Side-chain replacements in a nanobody directed at a nucleotidyltransferase

The target is a nucleotidyltransferase from the Bacteroidota/Chlorobiota group, possibly a single domain of it, and the binder is a nanobody (VHH). All structures and effects described here are a structural model's predictions, plausible but untested by experiment.

Target sequence: MDKKYALNIAKRFSAEIKNIISAENVILFGSYAKGNYHKWSDIDIAIIVKNSNFDYFDIYKKLGAITLKLDTRIEPIIMDRTKDYSGFIESIKKEGIVIRS

Starting nanobody: QVQLVESGGGLVQAGGSLTLSCVASGRTFSGPALGWFRQAPGKEREFVAAIRLINGRTNYADSVKGRFTISRDDAKNTVYLQMNSLKPEETAVYYCAAGLYYRGMERQEGPLYWGQGTQVTVSS

Modelled complex:
């Protein structure tokens, strides 16, 4: 598996989630974005939202069904852009690859 | 903001069992993983177990493998820690935690949200 595959999976994932969550940005980050991945690496996908007024268990259950369909290594991470207290979202935007929703 | 409420702690004899519960609620981000940590008097908080909300994959500290089981009930937004064959050295405050990122929970990296904790006392 390579970076090209991870980008394709991230794009397909971004398309699948349109009816589940209103993402402002979808960003591939982590080892696949940096190029230092290995066989067991997760495919880290940031889902940036304007607000987080939703049921986390419900949303992550629906995301789980999509990962089973596409690739079980997908690690989706929902992030509220108004609550970037640690600067983690800023870091992801800087180092990641924007996929688009 | 996410609210994590633990329950199920108490006093148990060595070799006994307890089930801890953590109810996760709130309209704010709780992250893709829930887990349990513990802190014994005079010690640093240590990882016990985590469960990935996406697919239910679990991870355990070596010291509890085979004796503790983490599980979840999606209908109740609840995560459980079944603790069997308890040892006196497992006396601690047990904390529920929500992690921004699954691998970060194991190493306490990235933003974490904590419950208030529940006391477990294992008598010899």
């Amino acid at each position: 598996m390579d970076k090209k595959y991870a980008l394709n999976i991230a794009k397909r994932f971004s398309a699948e989630i349109k009816n589940i969550i209103s993402a402002e940005n979808v960003i591939l980050f982590g080892s696949y974005a940096k190029g230092n991945y290995h066989k067991w690496s997760d495919i880290d996908i940031a889902i940036i939202v304007k607000n987080s007024n939703f049921d986390y268990f419900d949303i992550y259950k629906k995301l789980g069904a999509i990962t089973l369909k596409l690739d079980t290594r997908i690690e989706p991470i929902i992030m509220d852009r108004t609550k970037d207290y640690s600067g983690f979202i800023e870091s992801i935007k800087k180092e990641g690859i924007v996929i688009r929703s | 903001q996410v609210q994590l409420v633990e329950s199920g702690g108490g006093l148990v004899q060595a070799g006994g069992s307890l089930t801890l519960s953590c109810v996760a609620s709130g309209r704010t981000f709780s992250g893709p993983a829930l887990g349990w940590f513990r802190q014994a008097p005079g010690k640093e908080r240590e990882f016990v177990a985590a469960i990935r909300l996406i697919n239910g994959r679990t991870n355990y500290a070596d010291s509890v493998k085979g004796r503790f089981t983490i599980s979840r009930d999606d209908a109740k937004n609840t995560v459980y820690l079944q603790m069997n064959s308890l040892k006196p050295e497992e006396t601690a405050v047990y904390y529920c935690a929500a992690g921004l990122y699954y691998r970060g929970m194991e190493r306490q990296e990235g933003p974490l949200y904590w419950g208030q904790g529940t006391q477990v006392t294992v008598s010899s």

Residues are numbered sequentially along each chain, without an antibody numbering scheme.

The starting design sits against a target helix and the neighbouring strands. In CDR1, R27 rests on the target's loop residue N53, F29 on its Y56 and I78, S30 on Y56, and P32 on Y60. The nanobody's A24, L34, L53 and N77 gather around target F57, also on the helix. In CDR2, I54 lies against target Y60, L63, G64 and P76, while R52 forms salt bridges with target D42 and E75. In CDR3, Y101 meets target I77, and R103 pairs with target D42 and D44.

Each round makes replacements in the baseline, the best design so far, and is compared with it.

Round 1. With P32M, I54H and Y102H together, predicted binding is weaker. In the baseline, P32 of CDR1 and I54 of CDR2 both lean on target Y60, while Y102 of CDR3 has no regular partner. The variant cannot be placed reliably. Losing proline's rigidity or putting polar histidine on a nonpolar patch could be responsible, but the effects cannot be separated.

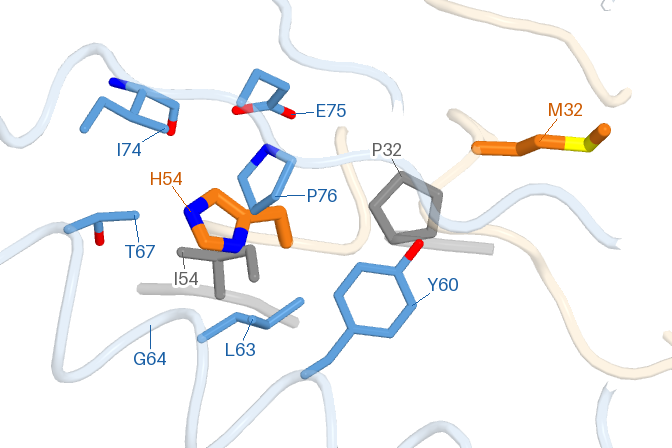
I54H and P32M near target Y60, L63, G64 and P76, with old side chains gray, new ones orange and target residues blue. These views use one predicted model apiece and draw its polar contacts as dashes; some don't hold up in repeat predictions, and the text doesn't count them.

Round 2. R27Y, in CDR1, is expected to reduce affinity. Arginine lies against target N53, and with tyrosine the model finds no dependable binding position. This polar loop may suit a long, flexible, charged side chain better than a stiff ring.

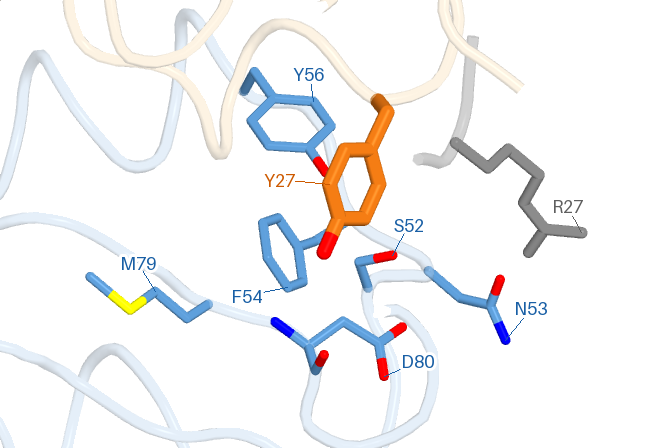
R27Y, overlaid on the baseline's pose, near target S52, N53 and F54.

Round 3. The CDR3 pair L100I and Y101S underperforms in silico. L100 has no lasting contact at this stage, whereas Y101 covers the target's strand residue I77. Serine is probably too small to provide that cover, though the variant's placement is uncertain and the branched isoleucine may also contribute.

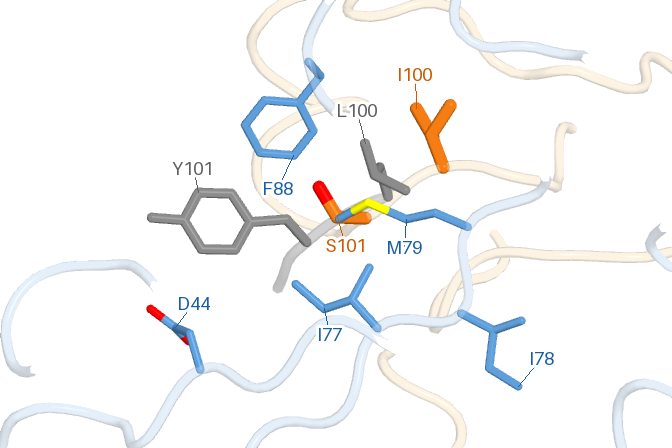
Y101S and L100I near target I77, I78, M79 and F88.

Round 4. Combining P32V, Y101K and Y102P gives a poorer predicted binder. The replacements alter the CDR1 residue on target Y60, exchange the ring on target I77 for a charged chain, and put a backbone-restricting proline into CDR3. No convincing complex emerges, and any of them could be the cause. The starting design remains the baseline.

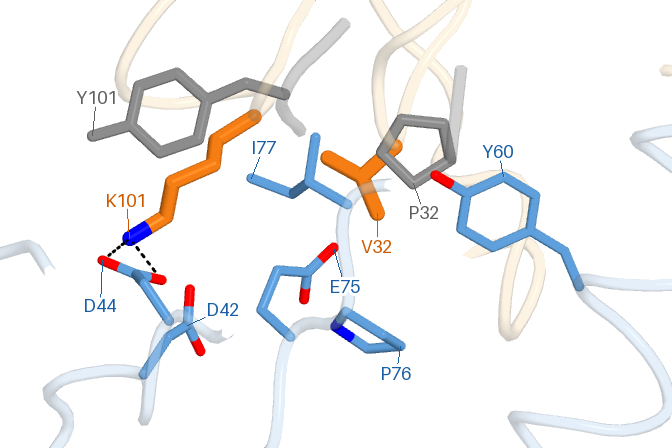
Y101K and P32V near target Y60, E75, P76 and I77.

Round 5. T28N and F29G in CDR1, with I54W in CDR2, are expected to enhance affinity. T28 only grazes the target, but N28 hydrogen bonds with the target's S52, N53 and K83, largely through backbone atoms. G29 gives up phenylalanine's packing on target Y56 and I78, perhaps letting the loop settle closer. W54 keeps target Y60 and P76 and reaches T67 and E75, its broad ring spanning helix and strand. The credit cannot be divided, and all three replacements enter the baseline.

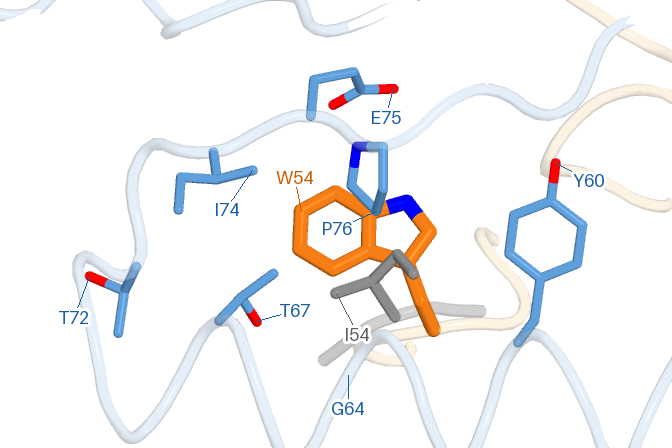
I54W among target Y60, G64, T67, E75 and P76.

Round 6. G31F, in CDR1, leaves predicted binding essentially unchanged. The glycine's backbone hydrogen bonds to target Y56, Y60 and I78, whereas phenylalanine merely brushes Y56. The nanobody shifts, bringing its L100 onto target F88 but drawing V2 and A24 away from the helix. Gains and losses appear to cancel, and the baseline keeps glycine.

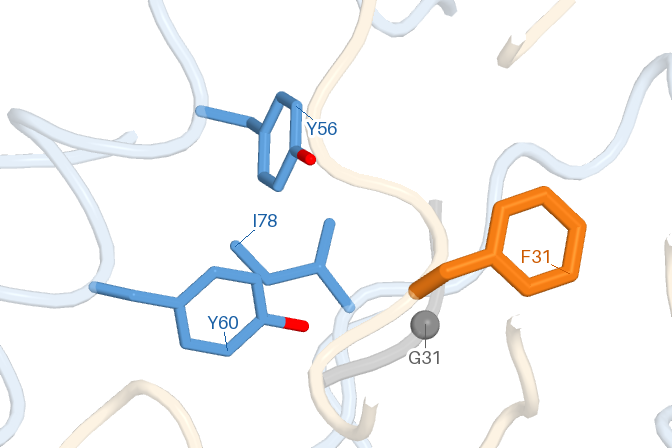
G31F beside target Y56, Y60 and I78.

Round 7. G29Q in CDR1 and R103H in CDR3 together underperform in silico. Both add contacts: Q29 hydrogen bonds to target S52 and Y56 and lies against K83, while H103 bonds to target D44, where the arginine had been only skimming E75. However, the nanobody's R27 and N28 lose hydrogen bonds to the target. A side chain at position 29 may disturb its neighbours, although the histidine could share the blame.

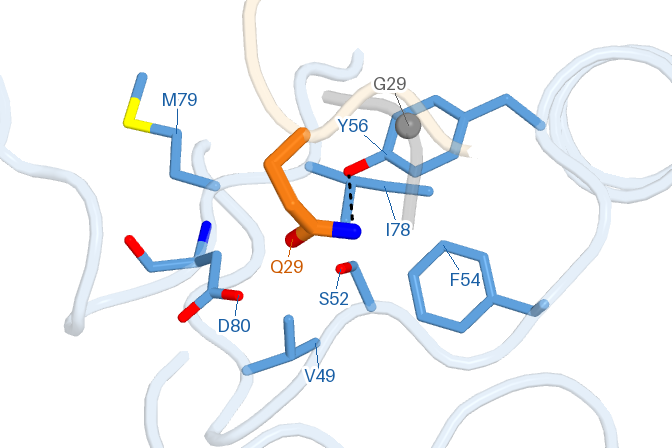
G29Q near target S52, F54, Y56 and I78.

Round 8. For A98D, at the base of CDR3, predicted binding is weaker. Alanine lies just within reach of target Y56, and the aspartate variant has no trustworthy placement. A charge in this probably sheltered spot would be costly to strip of water and might unsettle the loop.

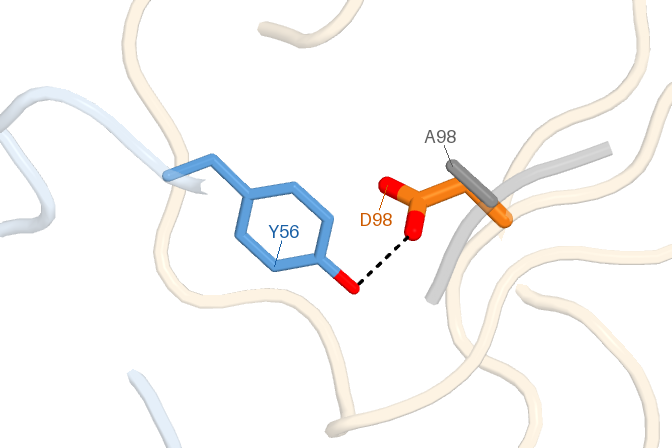
A98D beside target Y56.

Round 9. P32Q in CDR1 and M105K in CDR3 yield a better predicted binder. Glutamine retains proline's packing on target Y60 and I77, and neither methionine nor lysine holds a contact at position 105. Nearby, the nanobody's N28 rearranges its bonds with target S52 and engages F54. A freer CDR1 backbone or added positive charge facing an acidic target patch might help, but the contacts do not decide the matter. Both replacements are carried forward.

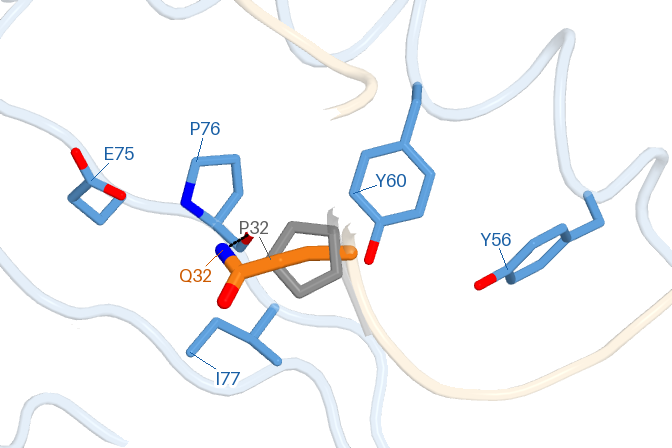
P32Q near target Y60, P76 and I77.

Round 10. Y113S, at the end of CDR3, is expected to reduce affinity. Tyrosine makes only a glancing contact with target K83, and serine makes no steady one. CDR1 gains some contacts but loses the hydrogen bonds from G26 to target Y56 and from S30 to target D80. The ring may therefore act indirectly, by supporting the nanobody's loops.

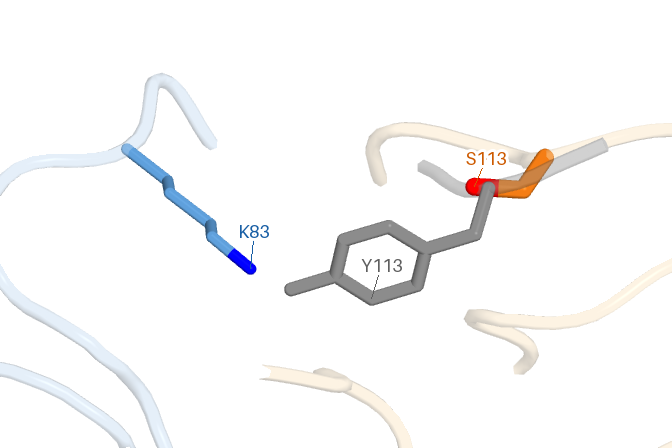
Y113S beside target K83.

Round 11. G31F, now in a baseline carrying Q32 and K105, outperforms in silico. This time the ring settles on target Y56, while the residue's backbone keeps its hydrogen bonds to target Y60 and I78. The nanobody shifts, losing contacts at V2, A24 and G26, but G29 bonds to target Y56 and S30 meets target M79. The contrast with round 6 suggests that a replacement's value depends on its surroundings, here most plausibly the adjacent Q32. F31 joins the baseline.

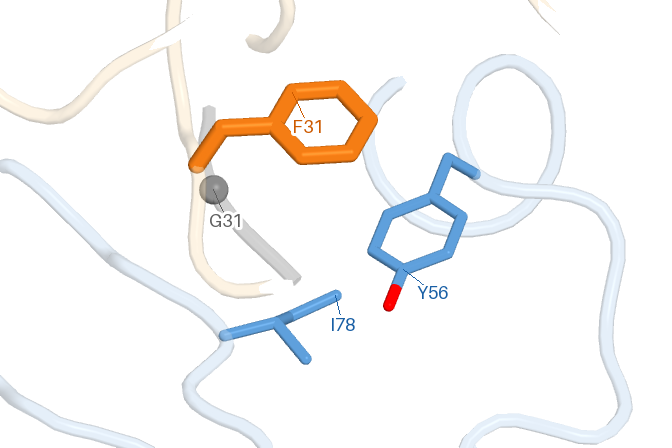
G31F beside target Y56 and I78.

Round 12. Y101F, in CDR3, makes no appreciable difference to predicted affinity. In the present pose neither ring maintains a target contact, so the hydroxyl seems dispensable. The nanobody's A24 returns to target F57 without evident benefit, and tyrosine stays.

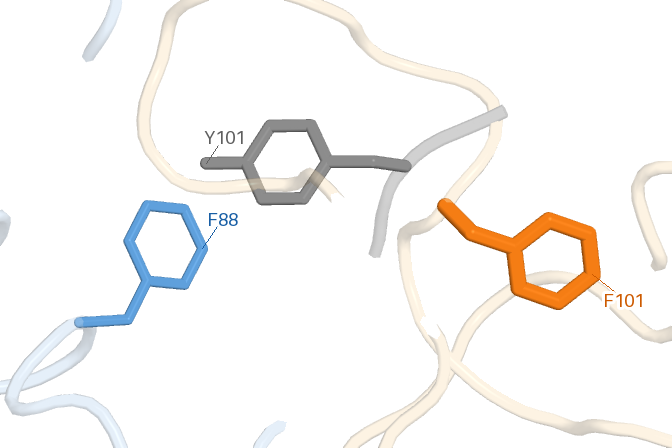
Y101F near target F88.

Round 13. With L34T, L53W and L112Q, predicted binding is much weaker. L34 of CDR1 and L53 of CDR2 both press on target F57, with L53 also touching Y60, while L112 of CDR3 has no stable partner. The model cannot settle on a complex. Shrinking one leucine to polar threonine and enlarging the other to tryptophan plausibly spoils the fit around F57, though no replacement is tested alone.

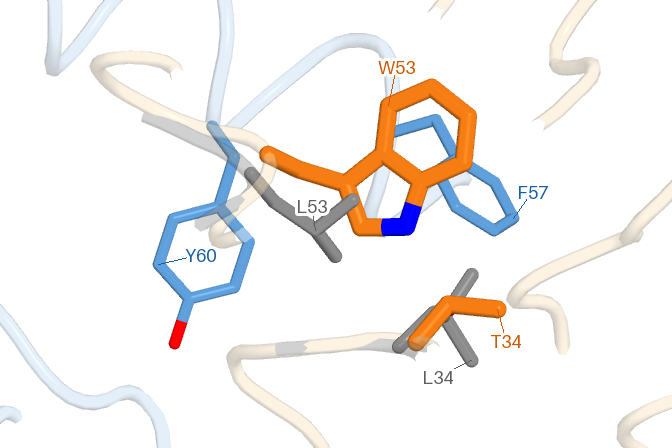
L53W and L34T around target F57 and Y60.

Round 14. Y101F with P111A, both in CDR3, is a poorer predicted binder. Neither position holds onto the target before or after, so contacts offer no explanation. Since Y101F alone is neutral on this baseline, suspicion falls on the loss of proline, which may help maintain the loop's shape.

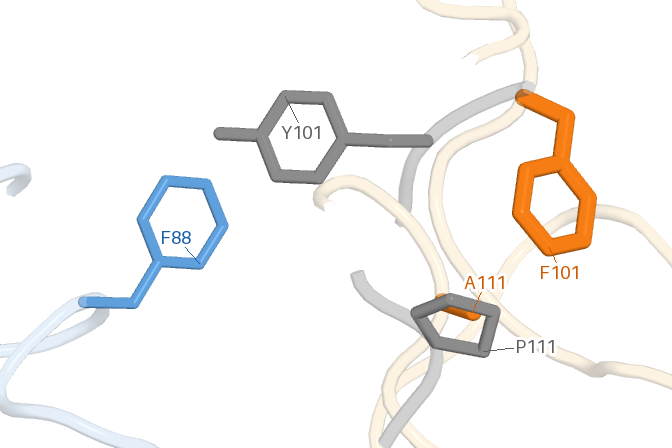
Y101F and P111A, with target F88.

Round 15. S30R, in CDR1, is expected to reduce affinity sharply. Serine fits against target M79 and hydrogen bonds to the backbone of D80. Arginine abandons both and instead packs against target K83 and bonds to its backbone. It seems too long for the close fit along the strand, and it brings positive charge beside a lysine.

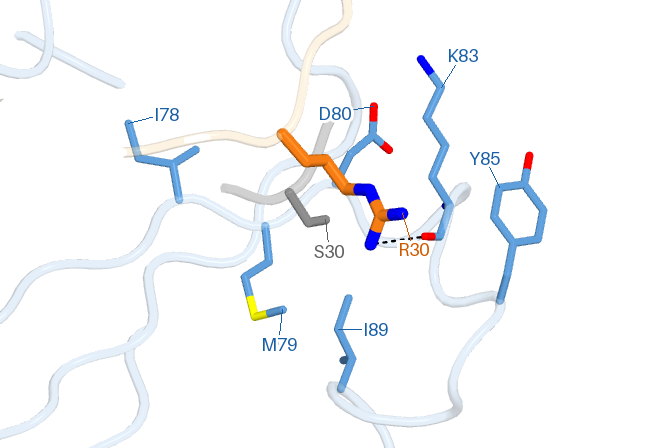
S30R near target M79, D80 and K83.

Round 16. The CDR1 pair R27N and L34K underperforms by a wide margin in silico. In the baseline, R27 touches and hydrogen bonds to target N53, and L34 rests on target F57. The variant lacks a credible pose. Asparagine may fall short of the loop, and lysine would put charge on a hydrophobic contact. Either fits the results of rounds 2 and 13.

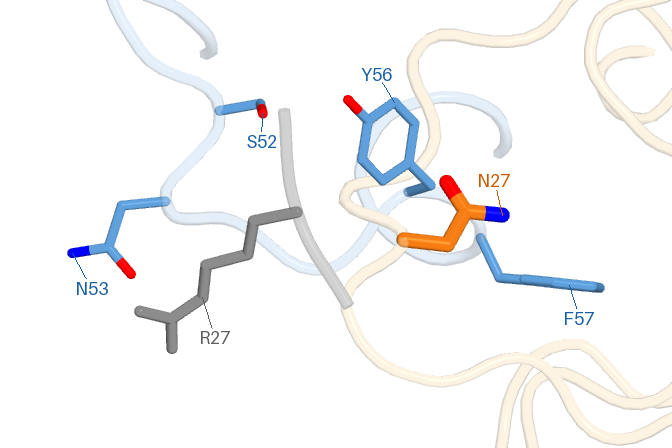
R27N, overlaid on the baseline's pose, near target S52, N53 and Y56.

Round 17. F31W in CDR1 and W54N in CDR2 weaken predicted binding. W31 still lies on target Y56 but lacks the backbone pairing with target I78. N54 keeps target Y60 and P76 and hydrogen bonds to E75, yet loses tryptophan's contact with G64 and its bond to the I74 backbone. New polar contacts, including one from the nanobody's N55 to target E75, apparently fail to repay the combined losses.

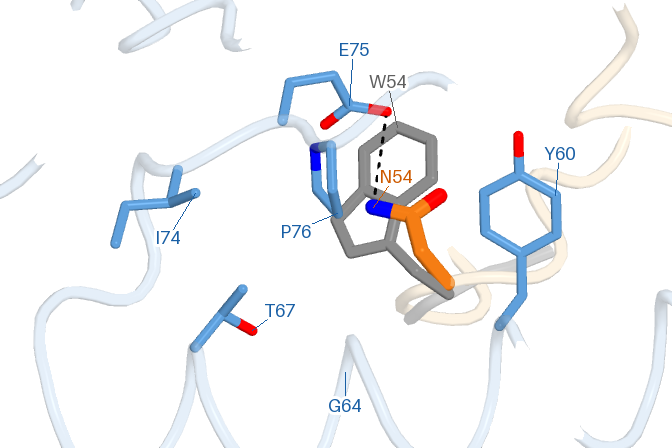
W54N among target Y60, G64, I74, E75 and P76.

Round 18. G26M in CDR1 with W54L in CDR2 makes a poorer predicted binder. Methionine adds packing on target Y56 and F57, where glycine hardly reaches. Leucine covers the target helix from Y60 to T67 and keeps P76, but lets go of I74 and E75. The nanobody's Q32 also loses contact with target Y60 and P76. Extra helix packing may not make up for a looser hold on the strand, though the replacements are not tested separately.

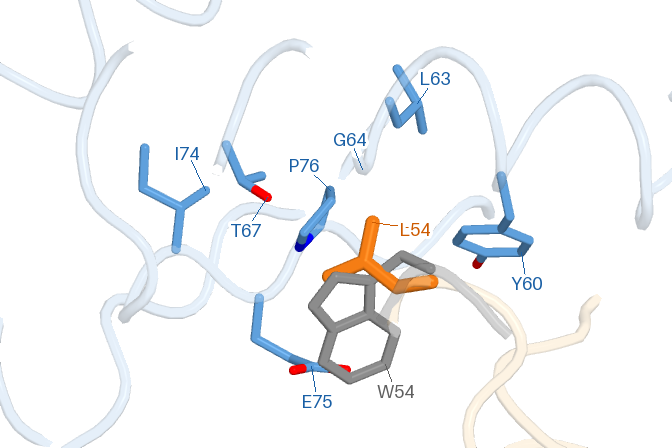
W54L among target Y60, L63, G64, T67 and P76.

Round 19. For G29V, in CDR1, predicted binding is far weaker. Valine preserves the backbone hydrogen bond to target Y56 and adds packing there, but the neighbouring S30 comes off target M79. That small change hardly explains so large an effect. Glycine may permit a backbone shape that larger residues resist, consistent with the outcomes for phenylalanine and glutamine here.

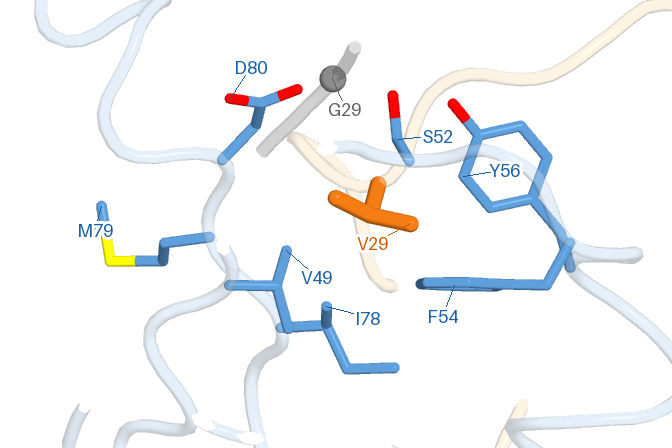
G29V near target Y56, I78, M79 and D80.

The best design overall is that of round 11, carrying T28N, F29G, G31F, P32Q, I54W and M105K. It is a far better predicted binder than the starting nanobody, although its modelled interface is only moderately certain.

Final nanobody: QVQLVESGGGLVQAGGSLTLSCVASGRNGSFQALGWFRQAPGKEREFVAAIRLWNGRTNYADSVKGRFTISRDDAKNTVYLQMNSLKPEETAVYYCAAGLYYRGKERQEGPLYWGQGTQVTVSS

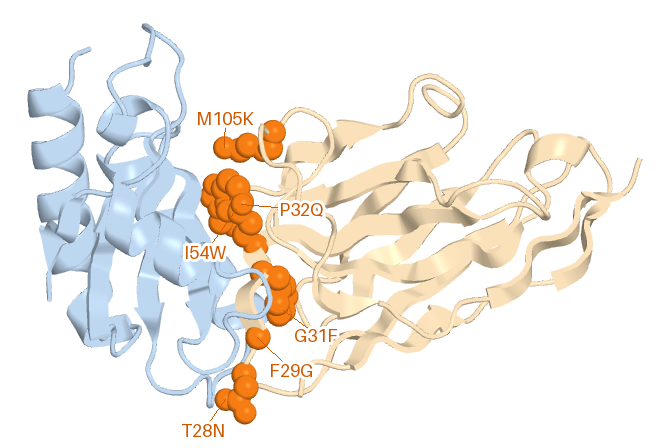
The whole final complex, with the target pale blue, the nanobody pale orange and side chains that differ from the start as orange spheres.

The predictions favor a binder whose CDR1 fits closely between the target's helix and strand, with extensive backbone hydrogen bonding. On the nanobody, this means arginine at 27 for target N53, glycine at 29, and small, polar serine at 30 against target M79 and D80. Phenylalanine at 31 covers target Y56, but helps only in the design that already has Q32 and K105. N28, bonding to target S52, and Q32, bonding to the backbone of target P76, suit their sites, though neither is tested alone.

The target's F57 and Y60 appear to want nonpolar partners: the nanobody's leucines at 34 and 53, with framework N77 and V79 also bordering F57. Tryptophan is the favored residue at 54, where it bridges helix and strand, although every comparison involves other replacements. At the acidic edge, the nanobody's R52 and Y102 engage target E75, and K105 pairs with target D42 and D44. Its L100 and R107 lie against target F88.

The predictions argue against tyrosine at nanobody position 27, larger residues at 29 or 30, and negative charge at 98, and more tentatively against polar residues at 34. They also favor keeping Y113 and probably P111, which seem to matter for loop shape despite making little or no contact with the target.